# Variants of an antibody Fv designed against acylphosphatase

The target was acylphosphatase from leotiomyceta.

Target sequence: MSAKRIQYKVEGRVQGVNFRSFTQKTARSLGVTGFVTNASDGSVQGEAQATDDKLNDFVHHLHKGPPASSVSKVDHSDIATKPDESGFSVRY

Starting Fv, with VH and VL each numbered sequentially: VH: QVQLVQSGAEVKKPGASVKVSCKASGYTFTSYYIHWVRQAPGQGLEWMGYIYPRDGETKYNEKFKGKATMTSDTSASTAYMELSSLRSDDTAVYYCARSRNLSSITMDYWGQGTTVTVSS VL: DIVMTQSPSTLSASVGDRVTITCKASQSIDNDLAWYQQKPGKAPKLLISDASTLQSGVPSRFSGSGSGTEFTLTISSLQPDDFATYFCQQSFDGIVTFGQGTKLEIK

In silico complex, binder last:
């Protein structure tokens, strides 16, 4: 099964609500590699790589977010894959 | 081959309920949204809501809250929509359709439609 | 609520004509617009996603353009098989709204 990679941006009340920890735990449970970070515009952004079906599930969880969050929008687009990536990190 | 096959036509009296099924094949059922769309005779398309089968999460068009109930059975790869307290203006063709995500909803595969007729 | 308005409601044209159908949104929807074709007694068929991306298996005579509030579906050389009703659809606000449809009649 071929991997795909996306870049993503989550908007709403998404910072200061444990969104990055939520995203990392979700990614690890799904077998998604990549990273998540807080951006200066108040959004949560990152990259994710997995099979297509796992990426669909990952993006679904981004739409939900953790309990304290209020997600208003999730955008994503395909980007080039990275070889030999392991894990899912929080970037500061 | 992606396919959505819906249950057959229904004729109901006012006040009854109906449950329409949508059986999916050819893809990972739990990883795609199932939407329900209605089309009254001679009318356009009206979105009713969606379900994500992995976790059962739903979102309803406000117009159909309390009227429609969307569920799924992941072991049967089947989505359901139940309409309660049927009225004559619920007469329509009801479609299921899938989408990959919610960021730009595009319904790439549709069921054949289920005609529900409500008449006294 | 975002209202999607299509024009014209009905369009008559001859085989070989260039046909344009317009869809207007009541507020900006960026490029979150899809086009569907529906023939009588059949389910809708996706033609265009993201305003301009042609769905696999759709003839190249179909194209989409626009962003923001105004979008067009163009058929560059009308064929007999193109008799249908066409719907635009937005999803920008997490709610799906369809235009009222454009019935294309071939003379």
């Amino acid at each position: 099964m071929s991997a795909k990679r996306i870049q993503y941006k989550v908007e709403g009340r998404v910072q200061g609500v444990n969104f990055r920890s939520f995203t990392q735990k979700t990614a690890r449970s799904l077998g998604v590699t990549g990273f998540v970070t807080n951006a200066s515009d108040g959004s949560v952004q990152g990259e994710a790589q997995a099979t297509d079906d796992k990426l669909n599930d990952f993006v679904h969880h981004l739409h939900k977010g953790p309990p304290a969050s209020s997600v208003s929008k999730v955008d994503h687009s395909d980007i080039a894959t990275k070889p030999d990536e392991s894990g899912f990190s929080v970037r500061y | 081959q992606v396919q959505l096959v819906q249950s057959g036509a229904e004729v109901k009296k006012p006040g009854a309920s109906v449950k329409v099924s949508c059986k999916a094949s050819g893809y990972t059922f739990t990883s795609y949204y199932i939407h329900w769309v209605r089309q009254a005779p001679g009318q356009g398309l009206e979105w009713m809501g969606y379900i994500y089968p992995r976790d059962g999460e739903t979102k309803y068009n406000e117009k159909f809250k309390g009227k429609a109930t969307m569920t799924s059975d992941t072991s049967a790869s089947t989505a359901y929509m139940e309409l309660s307290s049927l009225r004559s203006d619920d007469t329509a063709v009801y479609y299921c359709a899938r989408s990959r995500n919610l960021s730009s909803i595009t319904m790439d595969y549709w069921g054949q439609g289920t005609t529900v007729t409500v008449s006294s | 609520d975002i209202v999607m308005t299509q024009s014209p409601s009905t369009l008559s044209a001859s085989v070989g004509d260039r046909v344009t159908i317009t869809c207007k949104a009541s507020q900006s929807i960026d490029n979150d617009l899809a086009w569907y074709q529906q023939k009588p007694g059949k389910a809708p068929k996706l033609l265009i996603s993201d305003a301009s991306t042609l769905q696999s298996g759709v003839p190249s005579r179909f194209s989409g353009s626009g962003s923001g509030t105004e979008f067009t579906l163009t058929i560059s050389s009308l064929q007999p098989d193109d008799f249908a009703t066409y719907f635009c659809q937005q999803s920008f606000d997490g709610i799906v709204t369809f235009g009222q449809g454009t019935k294309l009649e071939i003379k």

All structures and outcomes described here are model predictions, and none has been tested by experiment.

## Trial 1: VH Y33D

As a result of VH Y33D, predicted affinity decreased sharply. In the starting design, this CDR-H1 tyrosine lay against target H60 and hydrogen-bonded to it. With aspartate, the Fv could not be placed reliably, suggesting that a short, charged side chain was a poor substitute for the phenol ring. Tyrosine was retained.

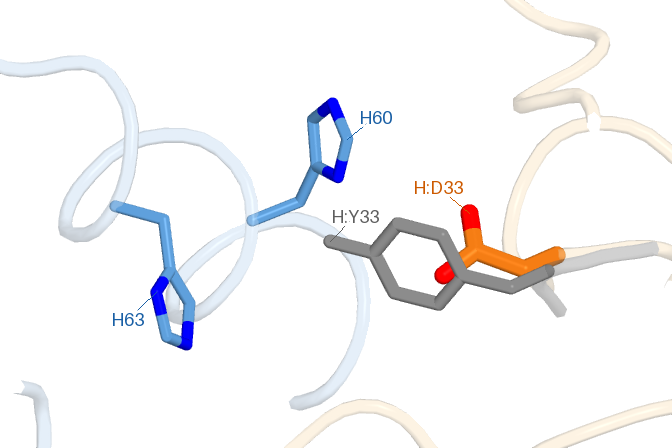
VH Y33D with target H60 and H63, showing the old side chain in gray, the new one in orange and target residues in blue. Only one of the repeated predictions is pictured each time, with dashes for its possible hydrogen bonds; the text follows the consensus of the predictions, so the two can differ.

## Trial 2: VH L102S

Checked in silico, VH L102S looked like a major downgrade. The CDR-H3 leucine had rested against target H63, on a helix, whereas the serine variant gave no dependable binding geometry. Serine probably offered too little nonpolar surface to cover the histidine, and the mutation was dropped.

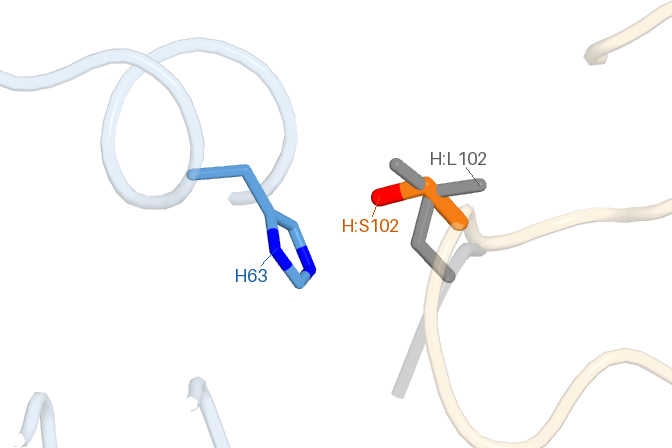
VH L102S with target H63, the variant superimposed on the earlier design's pose.

## Trial 3: VL D93K

Variant VL D93K behaved in the model as an improved binder. The CDR-L3 aspartate had made no persistent contact, while the lysine packed against target S72, on a strand. Its greater reach may explain the gain, although the charge reversal could also have contributed. This variant became the best design so far.

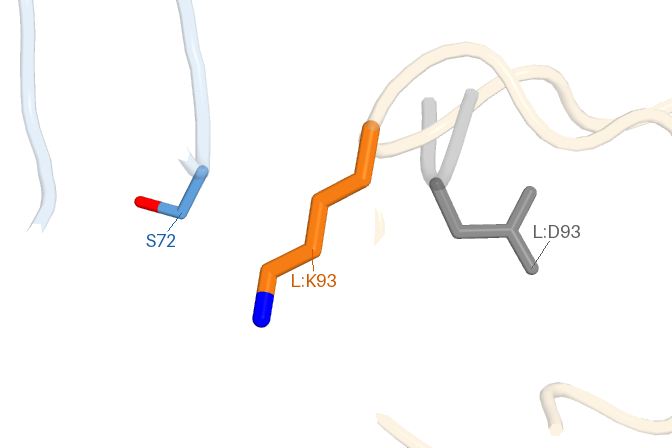
VL D93K with target S72.

## Trial 4: VH N101L

The binder was altered by VH N101L, and its predicted grip on the target loosened greatly. The CDR-H3 asparagine had only grazed target N56 and H76, yet no reliable complex emerged with leucine. Such light contacts did not explain the loss; the asparagine may have helped to shape the loop. It stayed in place.

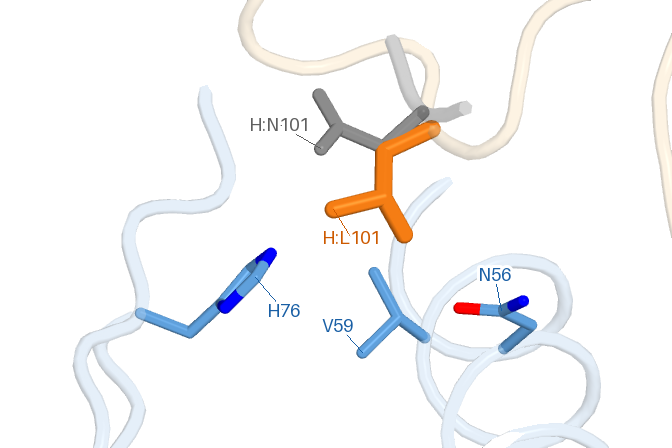
VH N101L with target N56, V59 and H76.

## Trial 5: VH R100S

With VH R100S, the Fv gained predicted affinity toward the target. The CDR-H3 arginine had formed salt bridges with target D52 and D53 and met target N56 through packing and a backbone hydrogen bond. Serine merely brushed N56. Elsewhere, VH S31 gained a hydrogen bond to target D57, and VL K93 lost its contact with target S72.

These contacts did not readily explain the improvement. Removing a bulky side chain possibly let the neighboring loops settle more favorably. The mutation was carried forward with VL D93K.

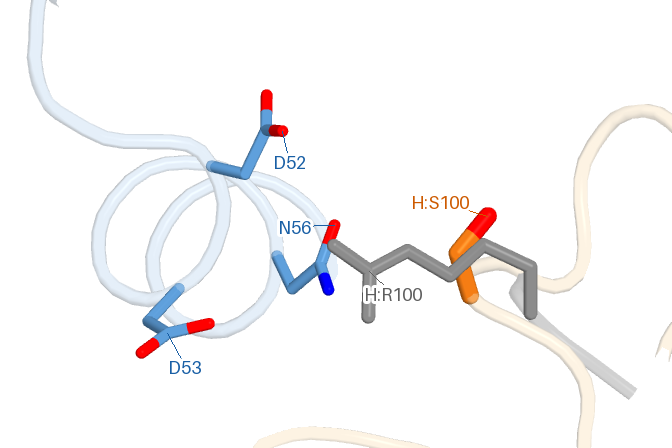
VH R100S with target D52, D53 and N56.

## Trial 6: VH R54G

Per the model, binding after VH R54G moved steeply downward from the best design so far. The CDR-H2 arginine had packed against target D57 and formed a salt bridge with it. Glycine could supply neither interaction, which probably explained why the variant had no well-defined placement. Arginine was kept.

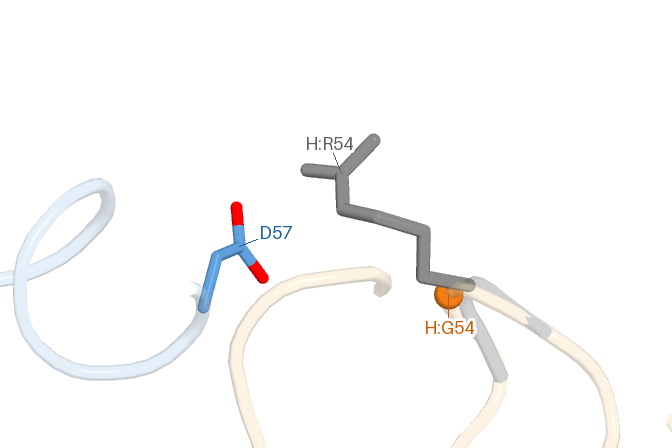
VH R54G with target D57, the variant superimposed on the earlier design's pose.

## Trial 7: VH E57D and VL D32W

As a result of VH E57D and VL D32W together, predicted affinity increased. In CDR-H2, the glutamate had lain against target H60 and K64, and the shorter aspartate kept only the H60 contact. In CDR-L1, VL D32 had lacked a stable partner, whereas tryptophan packed against target K73.

An indole ring suits the long aliphatic stem of lysine, making this a plausible source of the gain, but neither mutation was tested alone. Both entered the best design so far.

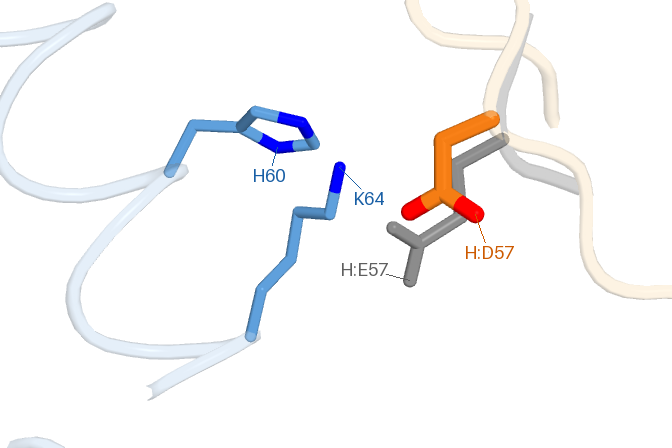
VH E57D with target H60 and K64.

## Trial 8: VH S31M and VH D55E

In silico, the pairing of VH S31M and VH D55E looked like a severe downgrade. Methionine in CDR-H1 preserved the serine's packing against target D53 but lost the backbone hydrogen bond to target N56 and the hydrogen bond to target D57. In CDR-H2, VH D55 had packed against and hydrogen-bonded to target H60, and formed a salt bridge with target K64. The longer glutamate instead packed against and hydrogen-bonded to target H61, bringing its charge near the similarly negative target D57.

VH D57 took over the H60 hydrogen bond and K64 salt bridge, while VH T28 stopped packing against target D53. Lost hydrogen bonds and charge repulsion may both have mattered, but the mutations' effects could not be separated. Neither was kept.

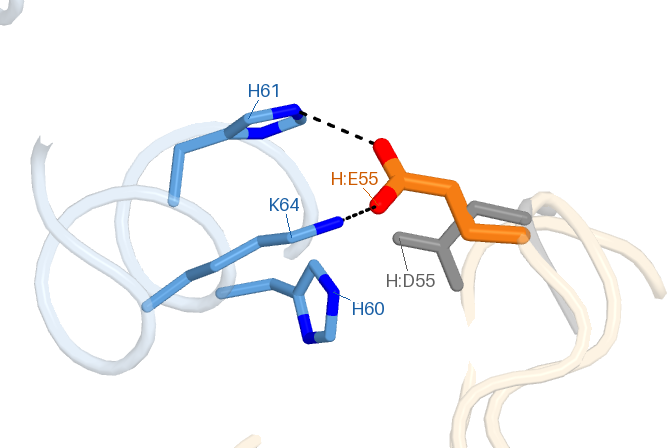
VH D55E with target H60, H61 and K64.

## Trial 9: VH L102K

Variant VH L102K behaved in the model as a badly compromised binder. The leucine's packing against target H63 disappeared, and lysine only skimmed target H76. The adjacent VH S103 also lost its hydrogen bonds to target H63 and the backbone of target V74. Together with the serine result in trial 2, this suggested that a nonpolar side chain here seated CDR-H3. Leucine was retained.

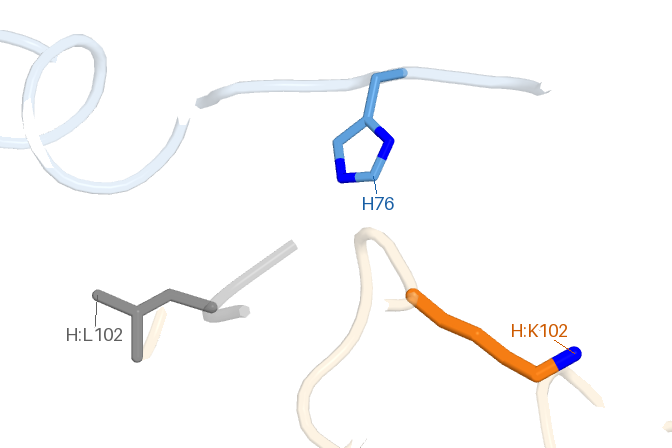
VH L102K with target H76, the previous binder superimposed on the new pose.

## Trial 10: VH S31N

Altering the binder by VH S31N greatly loosened its modelled grip. Like serine, asparagine packed against target D53, made a backbone hydrogen bond to target N56 and hydrogen-bonded to target D57, so the contacts did not account for the result. A need for a small side chain would fit both this trial and the methionine-containing variant, but remained an inference. Serine stayed.

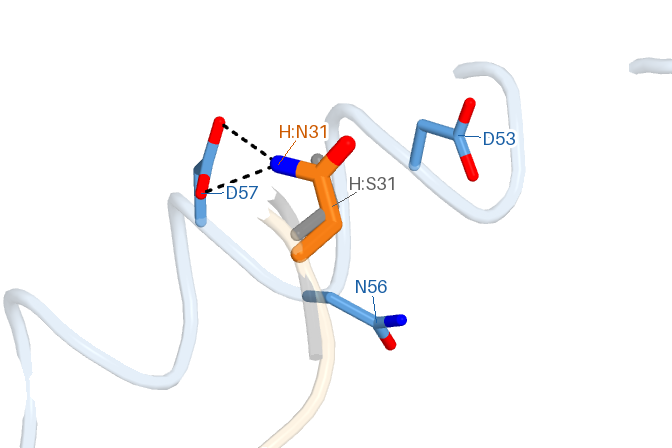
VH S31N with target D53, N56 and D57.

## Trial 11: VH Y52G

As a result of VH Y52G, much of the predicted affinity was lost. The CDR-H2 tyrosine had hydrogen-bonded to the side chain and backbone of target D57 while leaning against target H60. With glycine, the model found no convincing complex, probably because the link between these helix residues was gone. The mutation was discarded.

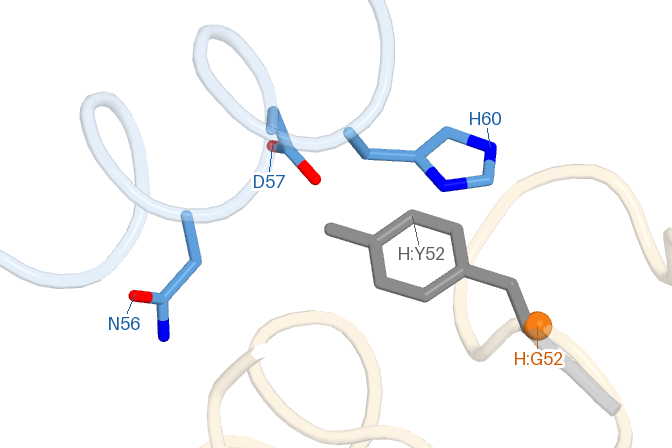
VH Y52G with target N56, D57 and H60, the variant superimposed on the earlier design's pose.

## Trial 12: VH Y52S

Computed binding after VH Y52S fell far below that of the best design so far. The tyrosine's contacts with target D57 and H60 again gave way to an uncertain placement. A hydroxyl alone appeared insufficient, presumably because serine lacked the ring's reach and packing surface. Tyrosine was kept.

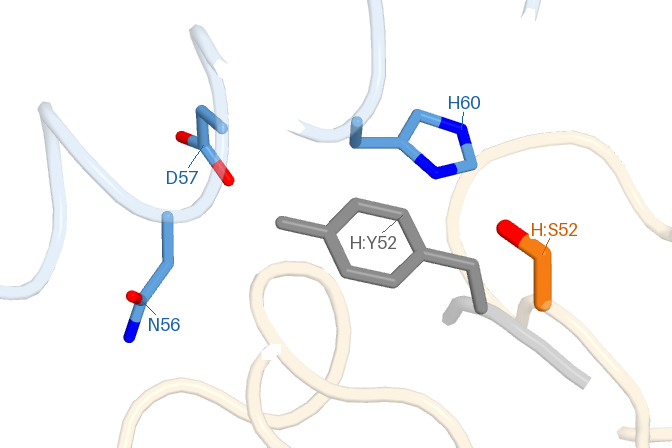
VH Y52S with target N56, D57 and H60.

## Trial 13: VL D30G

Following VL D30G, predicted affinity held about steady. The CDR-L1 aspartate had formed a salt bridge with target K73, and glycine made no lasting contact. The ion pair apparently contributed little, as is common when water competes for surface charges. With no clear gain, the mutation was not adopted.

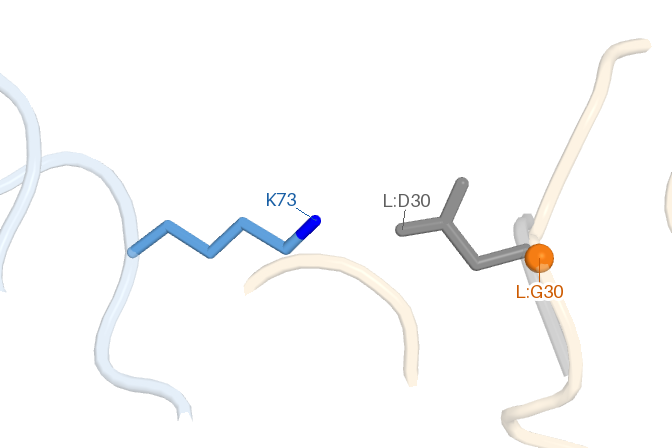
VL D30G with target K73.

## Trial 14: VH S103V

Evaluated computationally, VH S103V looked like a large downgrade. The CDR-H3 serine had hydrogen-bonded to target H63 and the backbone of target V74, linking helix and strand. Valine, which has no hydroxyl, instead lay against target V74, D75 and H76. The added packing apparently could not replace the polar interactions, and serine was retained.

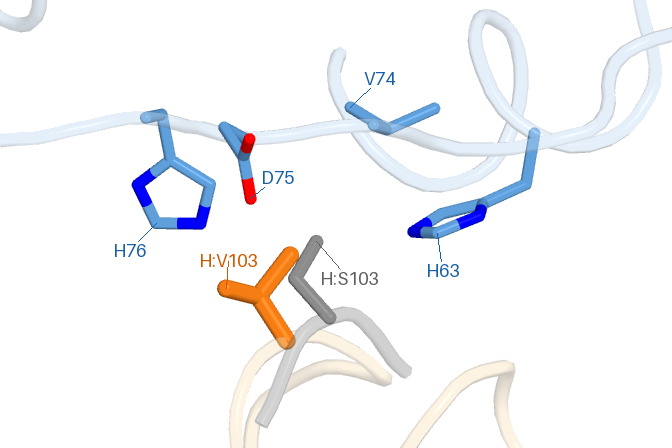
VH S103V with target H63, V74, D75 and H76.

## Trial 15: VH Y52H

Variant VH Y52H was predicted to behave as a compromised binder. Histidine maintained the packing against target H60 but lost the tyrosine's hydrogen bonds to target D57. New hydrogen bonds from VH Y32 to target D53 and from VH N101 to target H76 did not make up the difference. The penalty was milder than with glycine or serine, suggesting that a ring supplied part of what this position needed. The mutation was dropped.

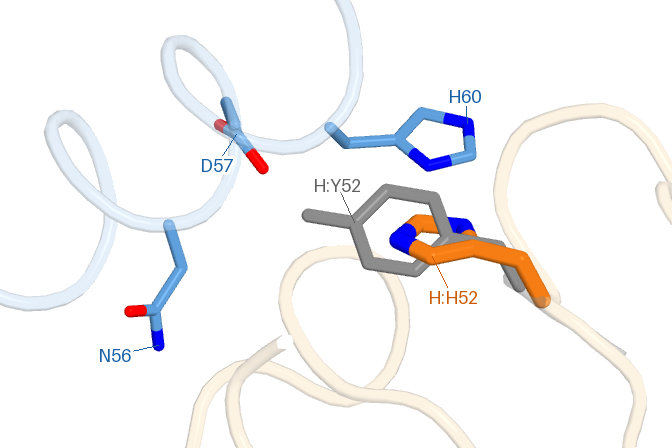
VH Y52H with target N56, D57 and H60.

## Trial 16: VH Y33F

The binder was altered by VH Y33F, and its computed grip became much looser. Phenylalanine still rested against target H60 but could not hydrogen-bond to it, while VH N101 gained a hydrogen bond to target H76. Because only the hydroxyl was removed, the result pointed to an important role for that group. Tyrosine was retained.

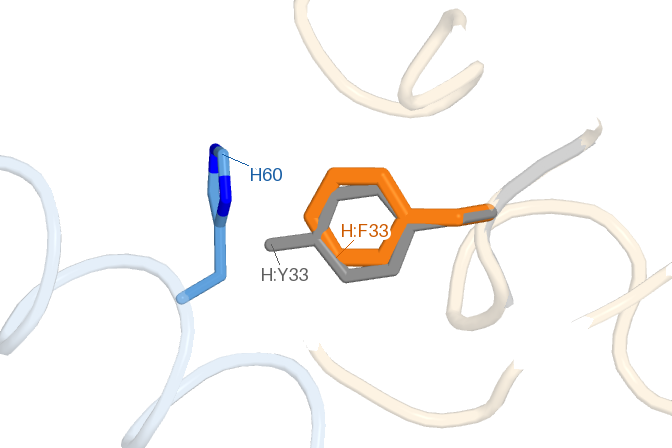
VH Y33F with target H60.

## Final design: VH E57D, VH R100S, VL D32W and VL D93K

The best design overall came from trial 7. It ranked far above the starting Fv in predicted binding, and its interface was modelled with confidence.

Final sequence: VH: QVQLVQSGAEVKKPGASVKVSCKASGYTFTSYYIHWVRQAPGQGLEWMGYIYPRDGDTKYNEKFKGKATMTSDTSASTAYMELSSLRSDDTAVYYCARSSNLSSITMDYWGQGTTVTVSS VL: DIVMTQSPSTLSASVGDRVTITCKASQSIDNWLAWYQQKPGKAPKLLISDASTLQSGVPSRFSGSGSGTEFTLTISSLQPDDFATYFCQQSFKGIVTFGQGTKLEIK

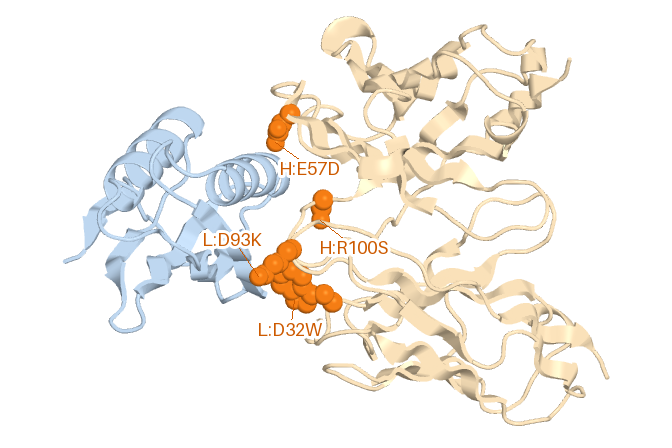
The final complex, with the target in pale blue, the binder in pale orange and side chains that differ from the start as orange spheres.

## What the predictions favored

The predictions favored a binder whose VH loops engaged the target's helical surface from D53 to K64. Target D57 and H60 were central, and were best served by tyrosines at VH 33 and 52, each supplying a ring and a hydroxyl, and by a positively charged arginine at VH 54. A small serine was preferred at VH 31. VH D55 engaged target H60 and K64, although it was never changed alone. Near target H63 and V74, CDR-H3 did best with a nonpolar leucine at VH 102 and a hydrogen-bonding serine at VH 103, preceded by serine at VH 100 and asparagine at VH 101.

On the strand side, lysine was favored over aspartate at VL 93, though its contact did not persist. VL W32 joined VL F92 against target K73, but its benefit was seen only together with VH E57D. The salt bridge from VL D30 appeared dispensable.

The predictions argued against removing the tyrosine rings or hydroxyls, stripping the side chain from VH R54, enlarging VH S31, making VH 102 polar or charged, and placing hydrophobic residues at VH 101 or 103. Well-placed hydrogen bonds and a close fit appeared to matter more than simply adding packing or salt bridges.